Mutational analysis of a nanobody modelled against the chaperone NapD

The target was NapD from Ramlibacter, a chaperone of a family that assists the maturation of periplasmic nitrate reductase.

Target sequence, which may represent a single domain: MTAPPDPPAGVFHVAGVLVQTLPGFQRSVGQRVAQVAGAFVHAESGDGKLVVTIESEDGAYILDQLTQLQHMSGVMSAVLVSEHSEPLSAADEVLSHDLAQDTP

Starting nanobody (VHH) sequence: DVQLVESGGGLVQPGGSLRLSCAASGRAVSDYTMGWFRQAPGKAREFVVAILASGIKFDAVSLEGRFTISRDNAKNTVYLQINSLRPEDTAVYYCASGTSGGFLGFINDEGYDYWGQGTLVTVSS

Modelled complex:
Amino acid sequence: MTAPPDPPAGVFHVAGVLVQTLPGFQRSVGQRVAQVAGAFVHAESGDGKLVVTIESEDGAYILDQLTQLQHMSGVMSAVLVSEHSEPLSAADEVLSHDLAQDTP
Amino acid sequence: DVQLVESGGGLVQPGGSLRLSCAASGRAVSDYTMGWFRQAPGKAREFVVAILASGIKFDAVSLEGRFTISRDNAKNTVYLQINSLRPEDTAVYYCASGTSGGFLGFINDEGYDYWGQGTLVTVSS
């Protein structure tokens, strides 16, 4: 599929972030995170924790967003607690051989 | 071996409440992540709530706080309290137990190594 010597669109990064909010800020922080491209709020706790993932083809974007989370009003801490990378060519793997022969 | 048995499902009216139980044997509910998932007809199974061994509780943001997990260590049982029931809450509800399979594993099926058979909740219109 990817014929060009261009890096194969690079690596898709997913960072897991545990956010602790100040009392009374959980909803507003969650709403603001949900507006960030590539960021998703999956779960929340009753004591102000938010489980967030940030995904991007650009690892620097993830670091920038983590830094902005750490300075966001109402955020006590935002800690990178996992990261995962996979080739974007995984989305292309359906074309790893002849198209008509991909399904058994 | 570990077994999880859900009960308490049934037919309820919109706006009502329901409490599901998950009786565990073979491991202490206080020592593991315990989670509730649900699967509506024709949809993928989705995360509802979890309680970590530490006691920290997480709930899916999309469910707007209507679902609450609790546990009773003496009875080795976890509960799912469902409030303000809506027709879209109609699903088979599953209890699960695991070690969370890495960070954030408690929101994914892969974080759980034992599953109950499920209990059906139907919210009639």
């Amino acid at each position: 599929m990817t014929a060009p010597p261009d890096p194969p669109a690079g690596v898709f990064h997913v960072a897991g972030v545990l956010v602790q909010t100040l009392p009374g800020f959980q909803r507003s922080v969650g709403q603001r995170v949900a507006q960030v491209a590539g960021a998703f709020v999956h779960a929340e706790s009753g004591d102000g924790k938010l489980v967030v993932t940030i995904e991007s083809e650009d690892g620097a974007y993830i670091l920038d967003q983590l830094t902005q989370l750490q300075h966001m009003s109402g955020v006590m801490s935002a800690v990178l607690v996992s990261e995962h990378s996979e080739p974007l060519s995984a989305a292309d793997e359906v074309l790893s051989h002849d198209l008509a022969q991909d399904t058994p | 071996d570990v077994q999880l048995v859900e009960s308490g499902g049934g037919l309820v009216q919109p706006g009502g409440s329901l409490r599901l139980s998950c009786a565990a044997s073979g491991r202490a509910v206080s020592d593991y992540t315990m989670g509730w998932f649900r699967q509506a007809p024709g949809k993928a199974r989705e995360f509802v709530v979890a309680i970590l061994a530490s006691g920290i509780k997480f709930d899916a943001v999309s469910l707007e706080g209507r679902f609450t997990i609790s546990r009773d260590n003496a009875k080795n049982t976890v509960y799912l309290q469902i409030n303000s029931l809506r027709p879209e809450d109609t699903a088979v509800y599953y209890c699960a137990s695991g070690t969370s399979g890495g960070f954030l594993g408690f929101i994914n099926d892969e974080g759980y190594d034992y599953w109950g058979q499920g209990t059906l909740v139907t919210v009639s219109s």

The site lay mainly on β-strands, comprising target residues Gly16 to Leu18, Val41 to Ser45, Lys49, Val51 to Thr53, Val81 and Ser82, with Gly46 and Asp47 in a loop. Binding was never measured, and every structure and effect described here came from computational prediction. Residues were numbered sequentially along each chain, without an antibody numbering scheme.

In the starting model, the binder's CDR2 residue Phe58 lay against the target's Ala43, Glu44, Ser45, Lys49 and Val51. Binder Asp59 formed a backbone hydrogen bond with target Glu44, and framework Val61 met Ala43 and Glu44. From CDR3, Phe103 contacted target Leu18 and Val81, Leu104 contacted Val51, and Ile107 contacted His42. All mutations were made in the binder, each time on the best design so far.

1. The CDR3 mutation p.Ile107Thr, placed in the starting design, seemed unfavorable to predicted binding and was not kept. Ile107 had rested against target His42, whereas the threonine variant could not be positioned reliably. Threonine is also β-branched but is smaller and more polar, so it may have offered too little nonpolar surface to the histidine ring.

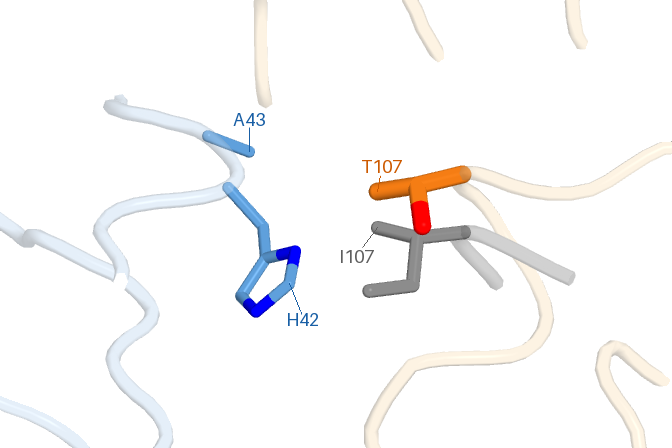
The p.Ile107Thr mutation beside target His42 and Ala43, with the old side chain in gray, the new one in orange and target residues in blue. In every panel, a dashed line is a polar contact in that particular model; the discussion ignores those that don't recur across predictions.

2. Were p.Phe58His to be made in CDR2, recognition of the target was predicted to deteriorate, and the starting design stood. Phe58 had covered target Ala43 to Ser45, Lys49 and Val51, but histidine gave no dependable model of the complex. A smaller, more polar ring was probably a poor substitute on this partly nonpolar surface.

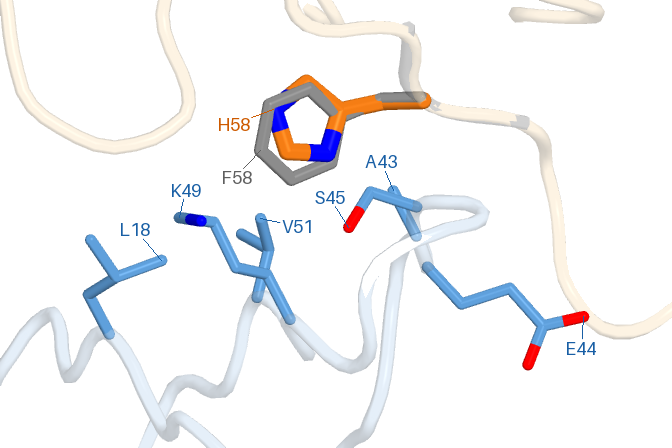
The p.Phe58His variant laid onto the earlier pose, with target Leu18, Ala43, Glu44, Ser45, Lys49 and Val51.

3. Modelled binding after p.Ile56Phe, also in CDR2, was worse than that of the starting design, which was retained. Ile56 had only grazed target Ser45 and Lys49, yet with phenylalanine the placement of the binder became uncertain. Such marginal contacts did not explain the loss, although a bulky ring might have disturbed the loop carrying Phe58.

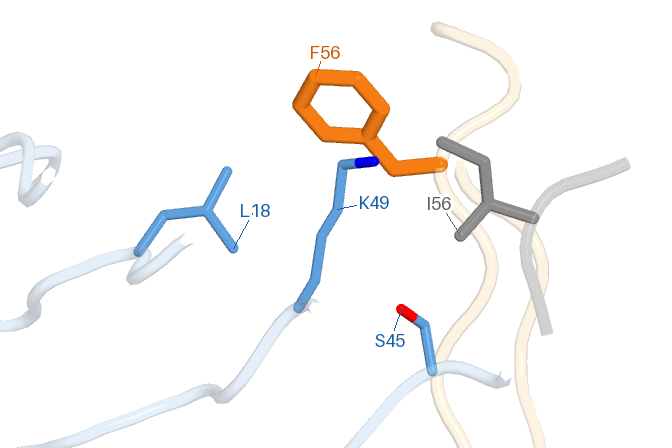
The p.Ile56Phe mutation with target Leu18, Ser45 and Lys49.

4. Within the binder, the CDR3 change p.Gly101Gln increased predicted affinity, and this became the best design so far. Neither glycine nor glutamine made persistent contact with the target, but nearby binder Phe103 gained contacts with target Gly16, Val52 and Thr53. The effect was therefore presumably indirect: replacing a flexible glycine may have restricted the loop and altered how it presented its other side chains.

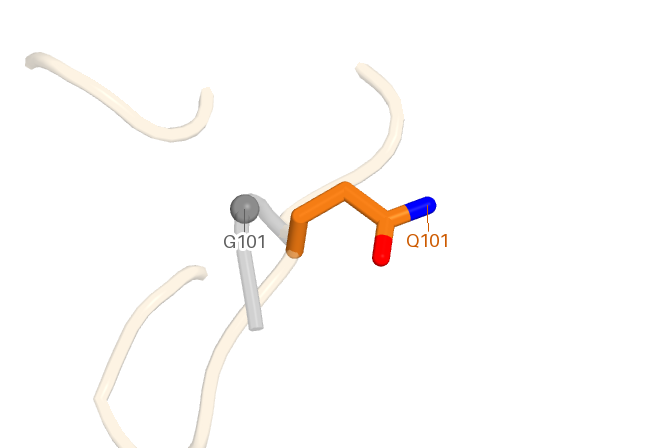
The p.Gly101Gln mutation, with no target residue near enough to be drawn.

5. After p.Phe103Glu in CDR3, the binder was predicted to bind more tightly, and the mutation joined Gln101 in the best design so far. Phe103 had lain across target Gly16, Val17, Val51 to Thr53 and Val81, whereas glutamate held no lasting contact. The binder shifted, and its Val61 gained both packing and a backbone hydrogen bond with target His42. Binder Leu104 exchanged His42 and Thr53 for Gly16, while binder Phe106 left Ala43. The ring, despite its extensive contacts, may have prevented a more favorable seating of the whole nanobody.

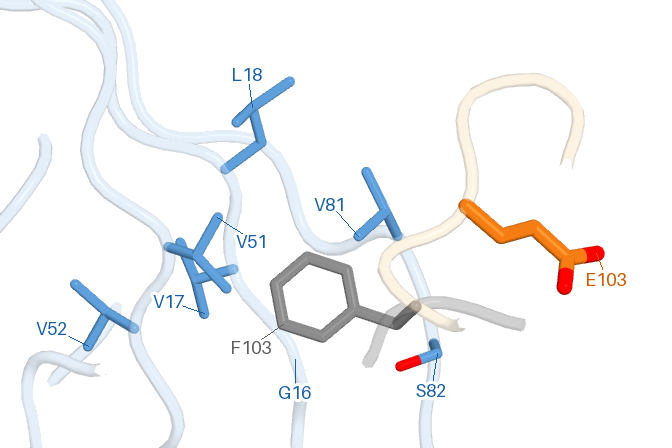
The p.Phe103Glu mutation with target Gly16, Val17, Leu18, Val51, Val52, Val81 and Ser82.

6. The pair p.Ile56Leu and p.Ile107Glu seemed strongly unfavorable to predicted binding and was discarded. Binder Ile56 had lightly brushed target Ser45 and Lys49, and Ile107 had lain against His42; the double mutant had no trustworthy placement. Putting a carboxylate in place of a nonpolar contact was a plausible cause, but the contribution of the leucine could not be separated.

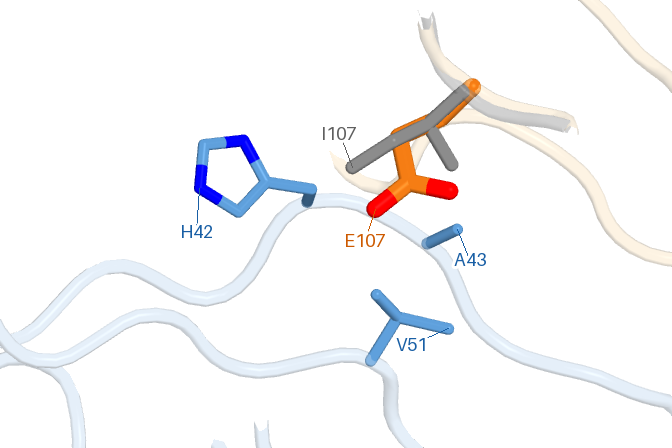
The p.Ile107Glu mutation laid onto the earlier pose, with target His42, Ala43 and Val51.

7. Were p.Asp59Asn in CDR2 and p.Leu104Met in CDR3 to be made together, recognition was predicted to improve, and both were carried forward. Asn59 preserved the backbone hydrogen bond to target Glu44 while removing the negative charge that Asp59 had held near that glutamate. The pose shifted, and Met104 kept the leucine's contacts with target Gly16, Val51 and Val81, though not with Leu18. Relief of charge repulsion and the fit of a more flexible side chain were both reasonable explanations, but neither mutation was tested alone.

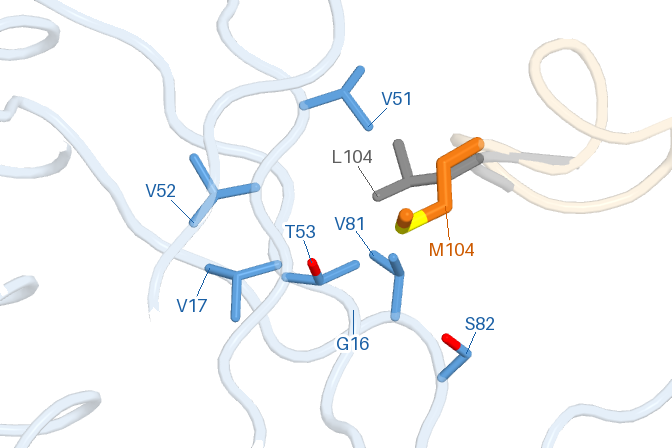
The p.Leu104Met mutation with target Gly16, Val17, Val51, Val52, Thr53, Val81 and Ser82.

8. Predicted binding after p.Phe58Ala and the CDR3 mutation p.Phe106Leu was far worse than that of the best design so far, and neither was kept. Of the surface Phe58 had covered, alanine reached only target Ser45. Leu106 lost the faint contact of Phe106 with target Val51, and binder Glu103 lost its contact with Val81. Binder Phe47 and Ile56 newly met target Ala43 and Asp47, respectively, and binder Lys57 formed a backbone hydrogen bond with Gly46. These gains apparently did not compensate. Removal of the ring at position 58 was the likelier cause, although it was not isolated.

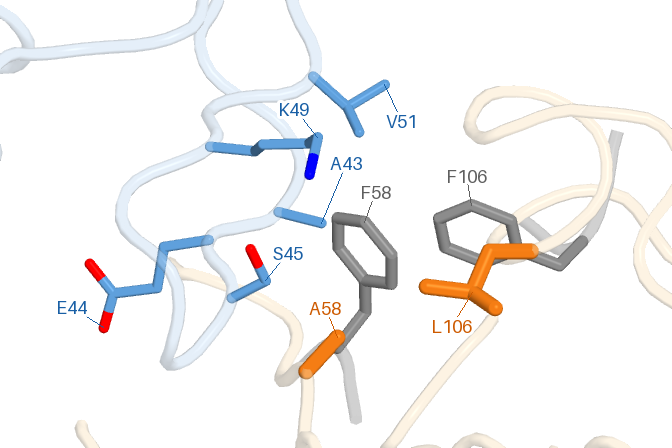
The p.Phe58Ala and p.Phe106Leu mutations with target Ala43, Glu44, Ser45, Lys49 and Val51.

9. The p.Phe58Lys change sharply decreased the binder's predicted affinity and was rejected. The packing of Phe58 against the target gave way to an unresolved binding mode. Lysine might in principle have paired with target Glu44, but it also brought a positive charge near Lys49 and lacked a flat face to cover Ala43 and Val51.

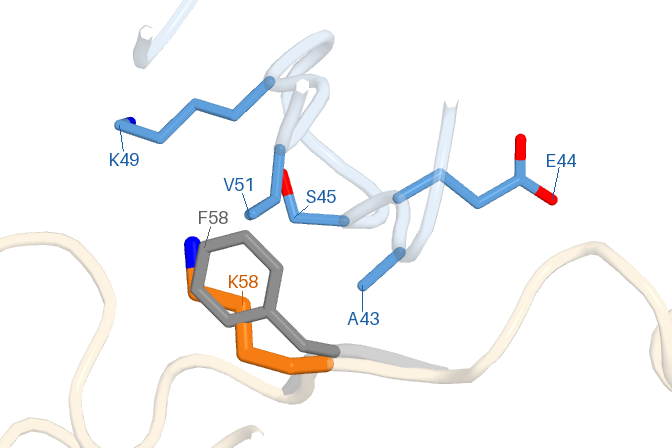
The p.Phe58Lys variant laid onto the earlier pose, with target Ala43, Glu44, Ser45, Lys49 and Val51.

10. After p.Lys57Tyr in CDR2, the binder was expected to bind far more loosely, so Lys57 stayed. Both side chains only skimmed target Glu44, Ser45 and Gly46, and the contacts did not account for the difference. One possibility was that lysine provided longer-range attraction to the acidic Glu44 and Asp47 of the target.

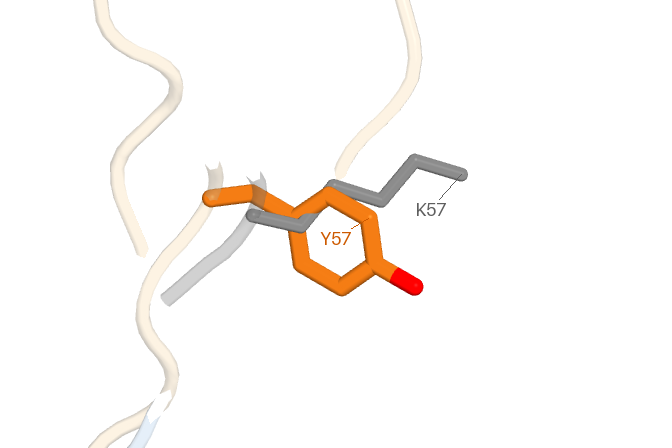
The p.Lys57Tyr mutation, with no target residue within drawing distance.

11. Together, p.Asn59Ser and p.Ile107Arg appeared highly unfavorable to modelled binding and were not adopted. Binder Asn59 had been hydrogen bonded to target Glu44, and Ile107 by this stage contacted Val51 as well as His42. No reliable arrangement emerged for the variant. Serine could in principle have made the same backbone bond, which cast more suspicion on the long, charged arginine without establishing it as the cause.

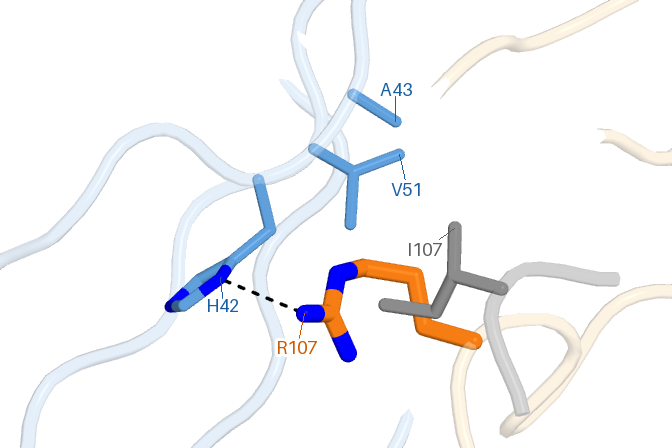
The p.Ile107Arg mutation with target His42, Ala43 and Val51.

12. Were p.Phe58Leu to be made, recognition was predicted to deteriorate severely, and the best design so far was unchanged. Leucine retained hydrophobic character, yet the variant could not be placed with any certainty. Hydrophobicity alone thus seemed insufficient, and spanning the target from Ala43 and Val51 to Ser45 and Lys49 probably required the breadth of the phenyl ring.

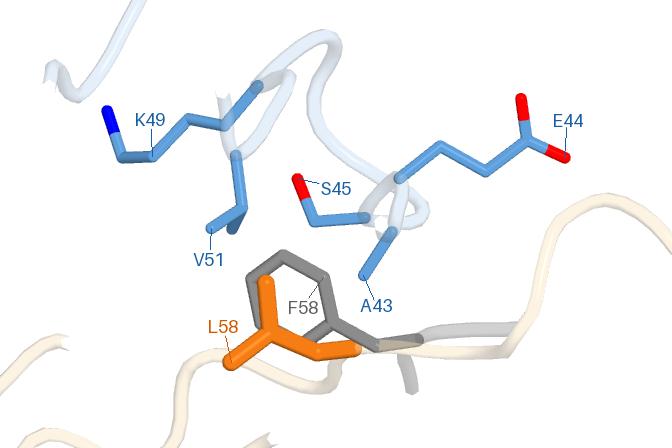
The p.Phe58Leu mutation with target Ala43, Glu44, Ser45, Lys49 and Val51.

13. Computed binding after p.Ile56Ala combined with p.Phe58Leu was far worse than that of the best design so far, and the pair was dropped. Binder Ile56 had made glancing contact with target Ser45, Asp47 and Lys49, beside the surface under Phe58, and the variant again lacked a credible pose. Because p.Phe58Leu alone had caused a large predicted loss, this design showed only that shortening residue 56 did not rescue it.

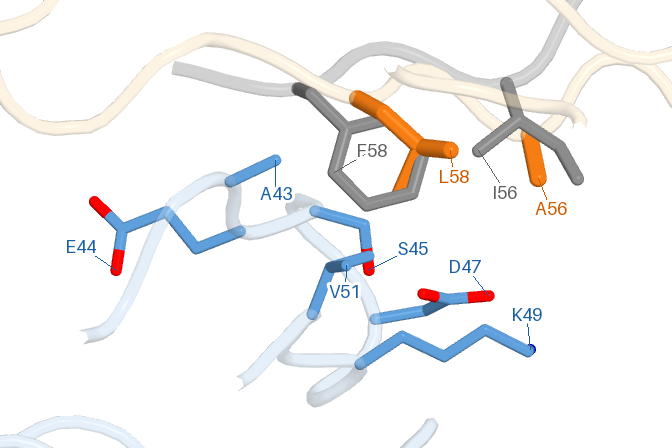
The p.Phe58Leu and p.Ile56Ala mutations with target Ala43, Glu44, Ser45, Asp47, Lys49 and Val51.

14. Within the binder, p.Glu103Asp did not appreciably alter predicted affinity, and glutamate was retained. In the best design so far, Glu103 lay against target Leu18 and Val81, whereas the shorter aspartate only just reached Val81. The similar outcome suggested that this packing contributed little and that either acidic residue suited the position.

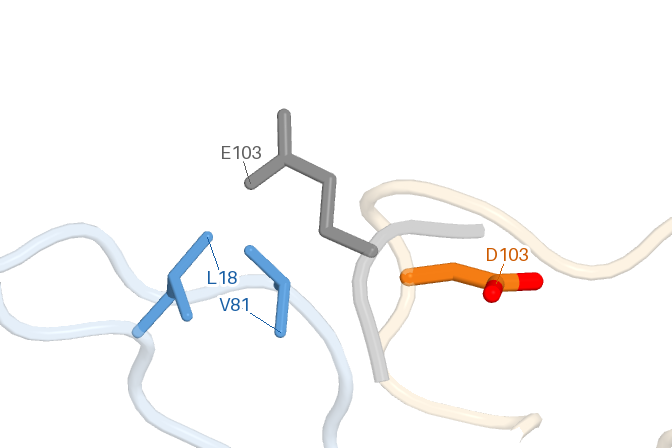
The p.Glu103Asp mutation with target Leu18 and Val81.

15. After the reversion p.Glu103Phe, the binder was predicted to bind more loosely, and Glu103 remained. The ring contacted target Gly16, Val17, Val51 and Val81, where glutamate had met Leu18 and Val81. The pose shifted: binder Met104 left target Gly16 and Val81 for His42, and binder Phe106 returned to Ala43. This partly reversed the rearrangement in design 5 and supported the inference that the ring displaced its neighbor from a better position.

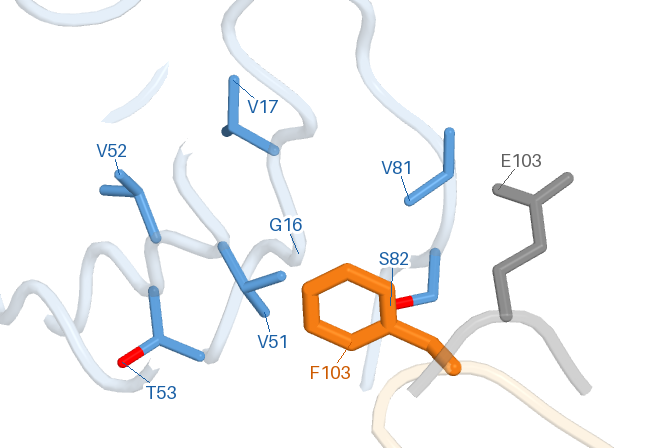
The p.Glu103Phe mutation, with the old binder laid onto the new pose, beside target Gly16, Val17, Val51, Val52, Thr53, Val81 and Ser82.

16. Placed in the best design so far, p.Ile107Lys seemed very unfavorable to predicted binding and was set aside. Isoleucine had bridged target His42 and Val51, while lysine left the complex poorly defined. This single mutation agreed with the threonine result and with the paired glutamate and arginine designs, suggesting that the site tolerated polar or charged side chains badly.

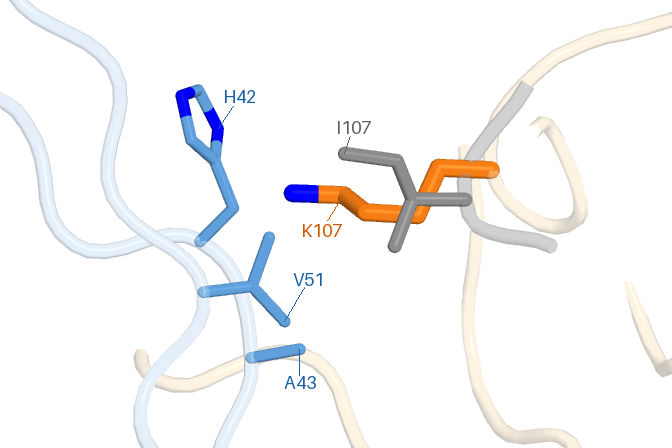
The p.Ile107Lys variant laid onto the earlier pose, with target His42, Ala43 and Val51.

17. Were p.Asn59Tyr to be made, recognition was expected to deteriorate, and asparagine was kept. The backbone hydrogen bond with target Glu44 persisted, so the contacts offered no explanation. Since both residues were neutral, avoiding a negative charge was evidently not the only consideration, and the bulk of tyrosine may have been harder to accommodate.

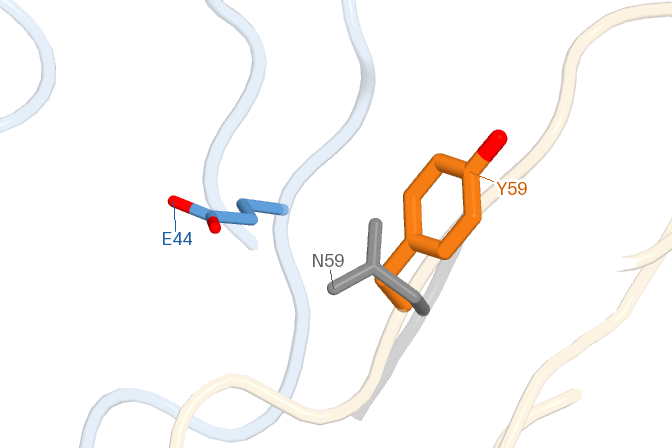
The p.Asn59Tyr mutation with target Glu44.

18. Modelled binding after p.Phe58Thr was far worse than that of the best design so far, which again stood. No convincing pose replaced the one in which Phe58 covered target Ala43 to Ser45, Lys49 and Val51. Short and polar, threonine presumably could not supply the broad nonpolar face that the other replacements had also lacked.

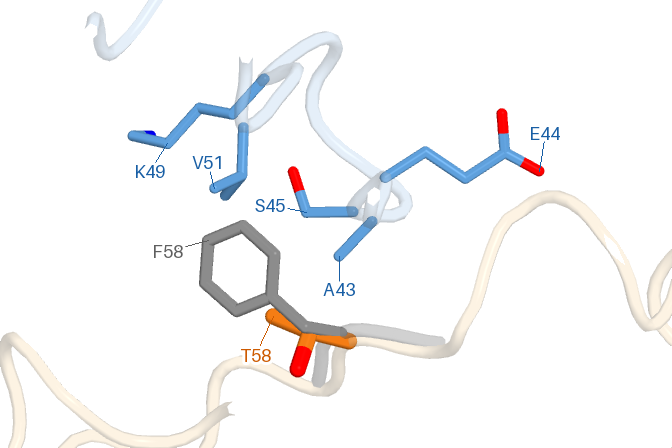
The p.Phe58Thr variant laid onto the earlier pose, with target Ala43, Glu44, Ser45, Lys49 and Val51.

The best design overall was design 7, carrying p.Asp59Asn, p.Gly101Gln, p.Phe103Glu and p.Leu104Met. It was predicted to bind far better than the starting nanobody, and its interface was modelled with confidence.

Final sequence: DVQLVESGGGLVQPGGSLRLSCAASGRAVSDYTMGWFRQAPGKAREFVVAILASGIKFNAVSLEGRFTISRDNAKNTVYLQINSLRPEDTAVYYCASGTSQGEMGFINDEGYDYWGQGTLVTVSS

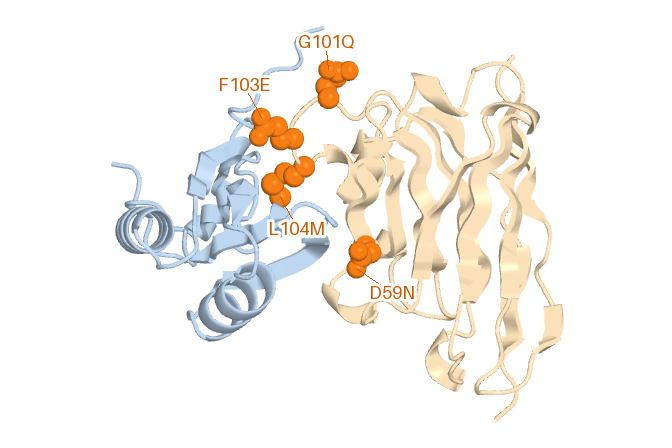
The final complex, with the target in pale blue, the binder in pale orange and the side chains that differ from the start as orange spheres.

The predictions favored a binder that covered the target's strands with nonpolar side chains and formed hydrogen bonds to their backbone. Binder position 58 called for phenylalanine over target Ala43 to Ser45, Lys49 and Val51, and position 107 for a nonpolar residue such as isoleucine against His42 and Val51. Residues 59 and 61 supplied the backbone bonds to target Glu44 and His42. A small, neutral asparagine at 59 and methionine at 104, the latter against target Gly16, Val51 and Val81, were favored as a pair. Glutamine was preferred to glycine at 101, and either acidic residue served at 103.

The models argued against smaller or polar replacements at 58, polar or charged residues at 107, and the aromatic substitutions tried at 56, 57 and 59. They also disfavored phenylalanine at 103, where more extensive local contact came with weaker predicted binding overall.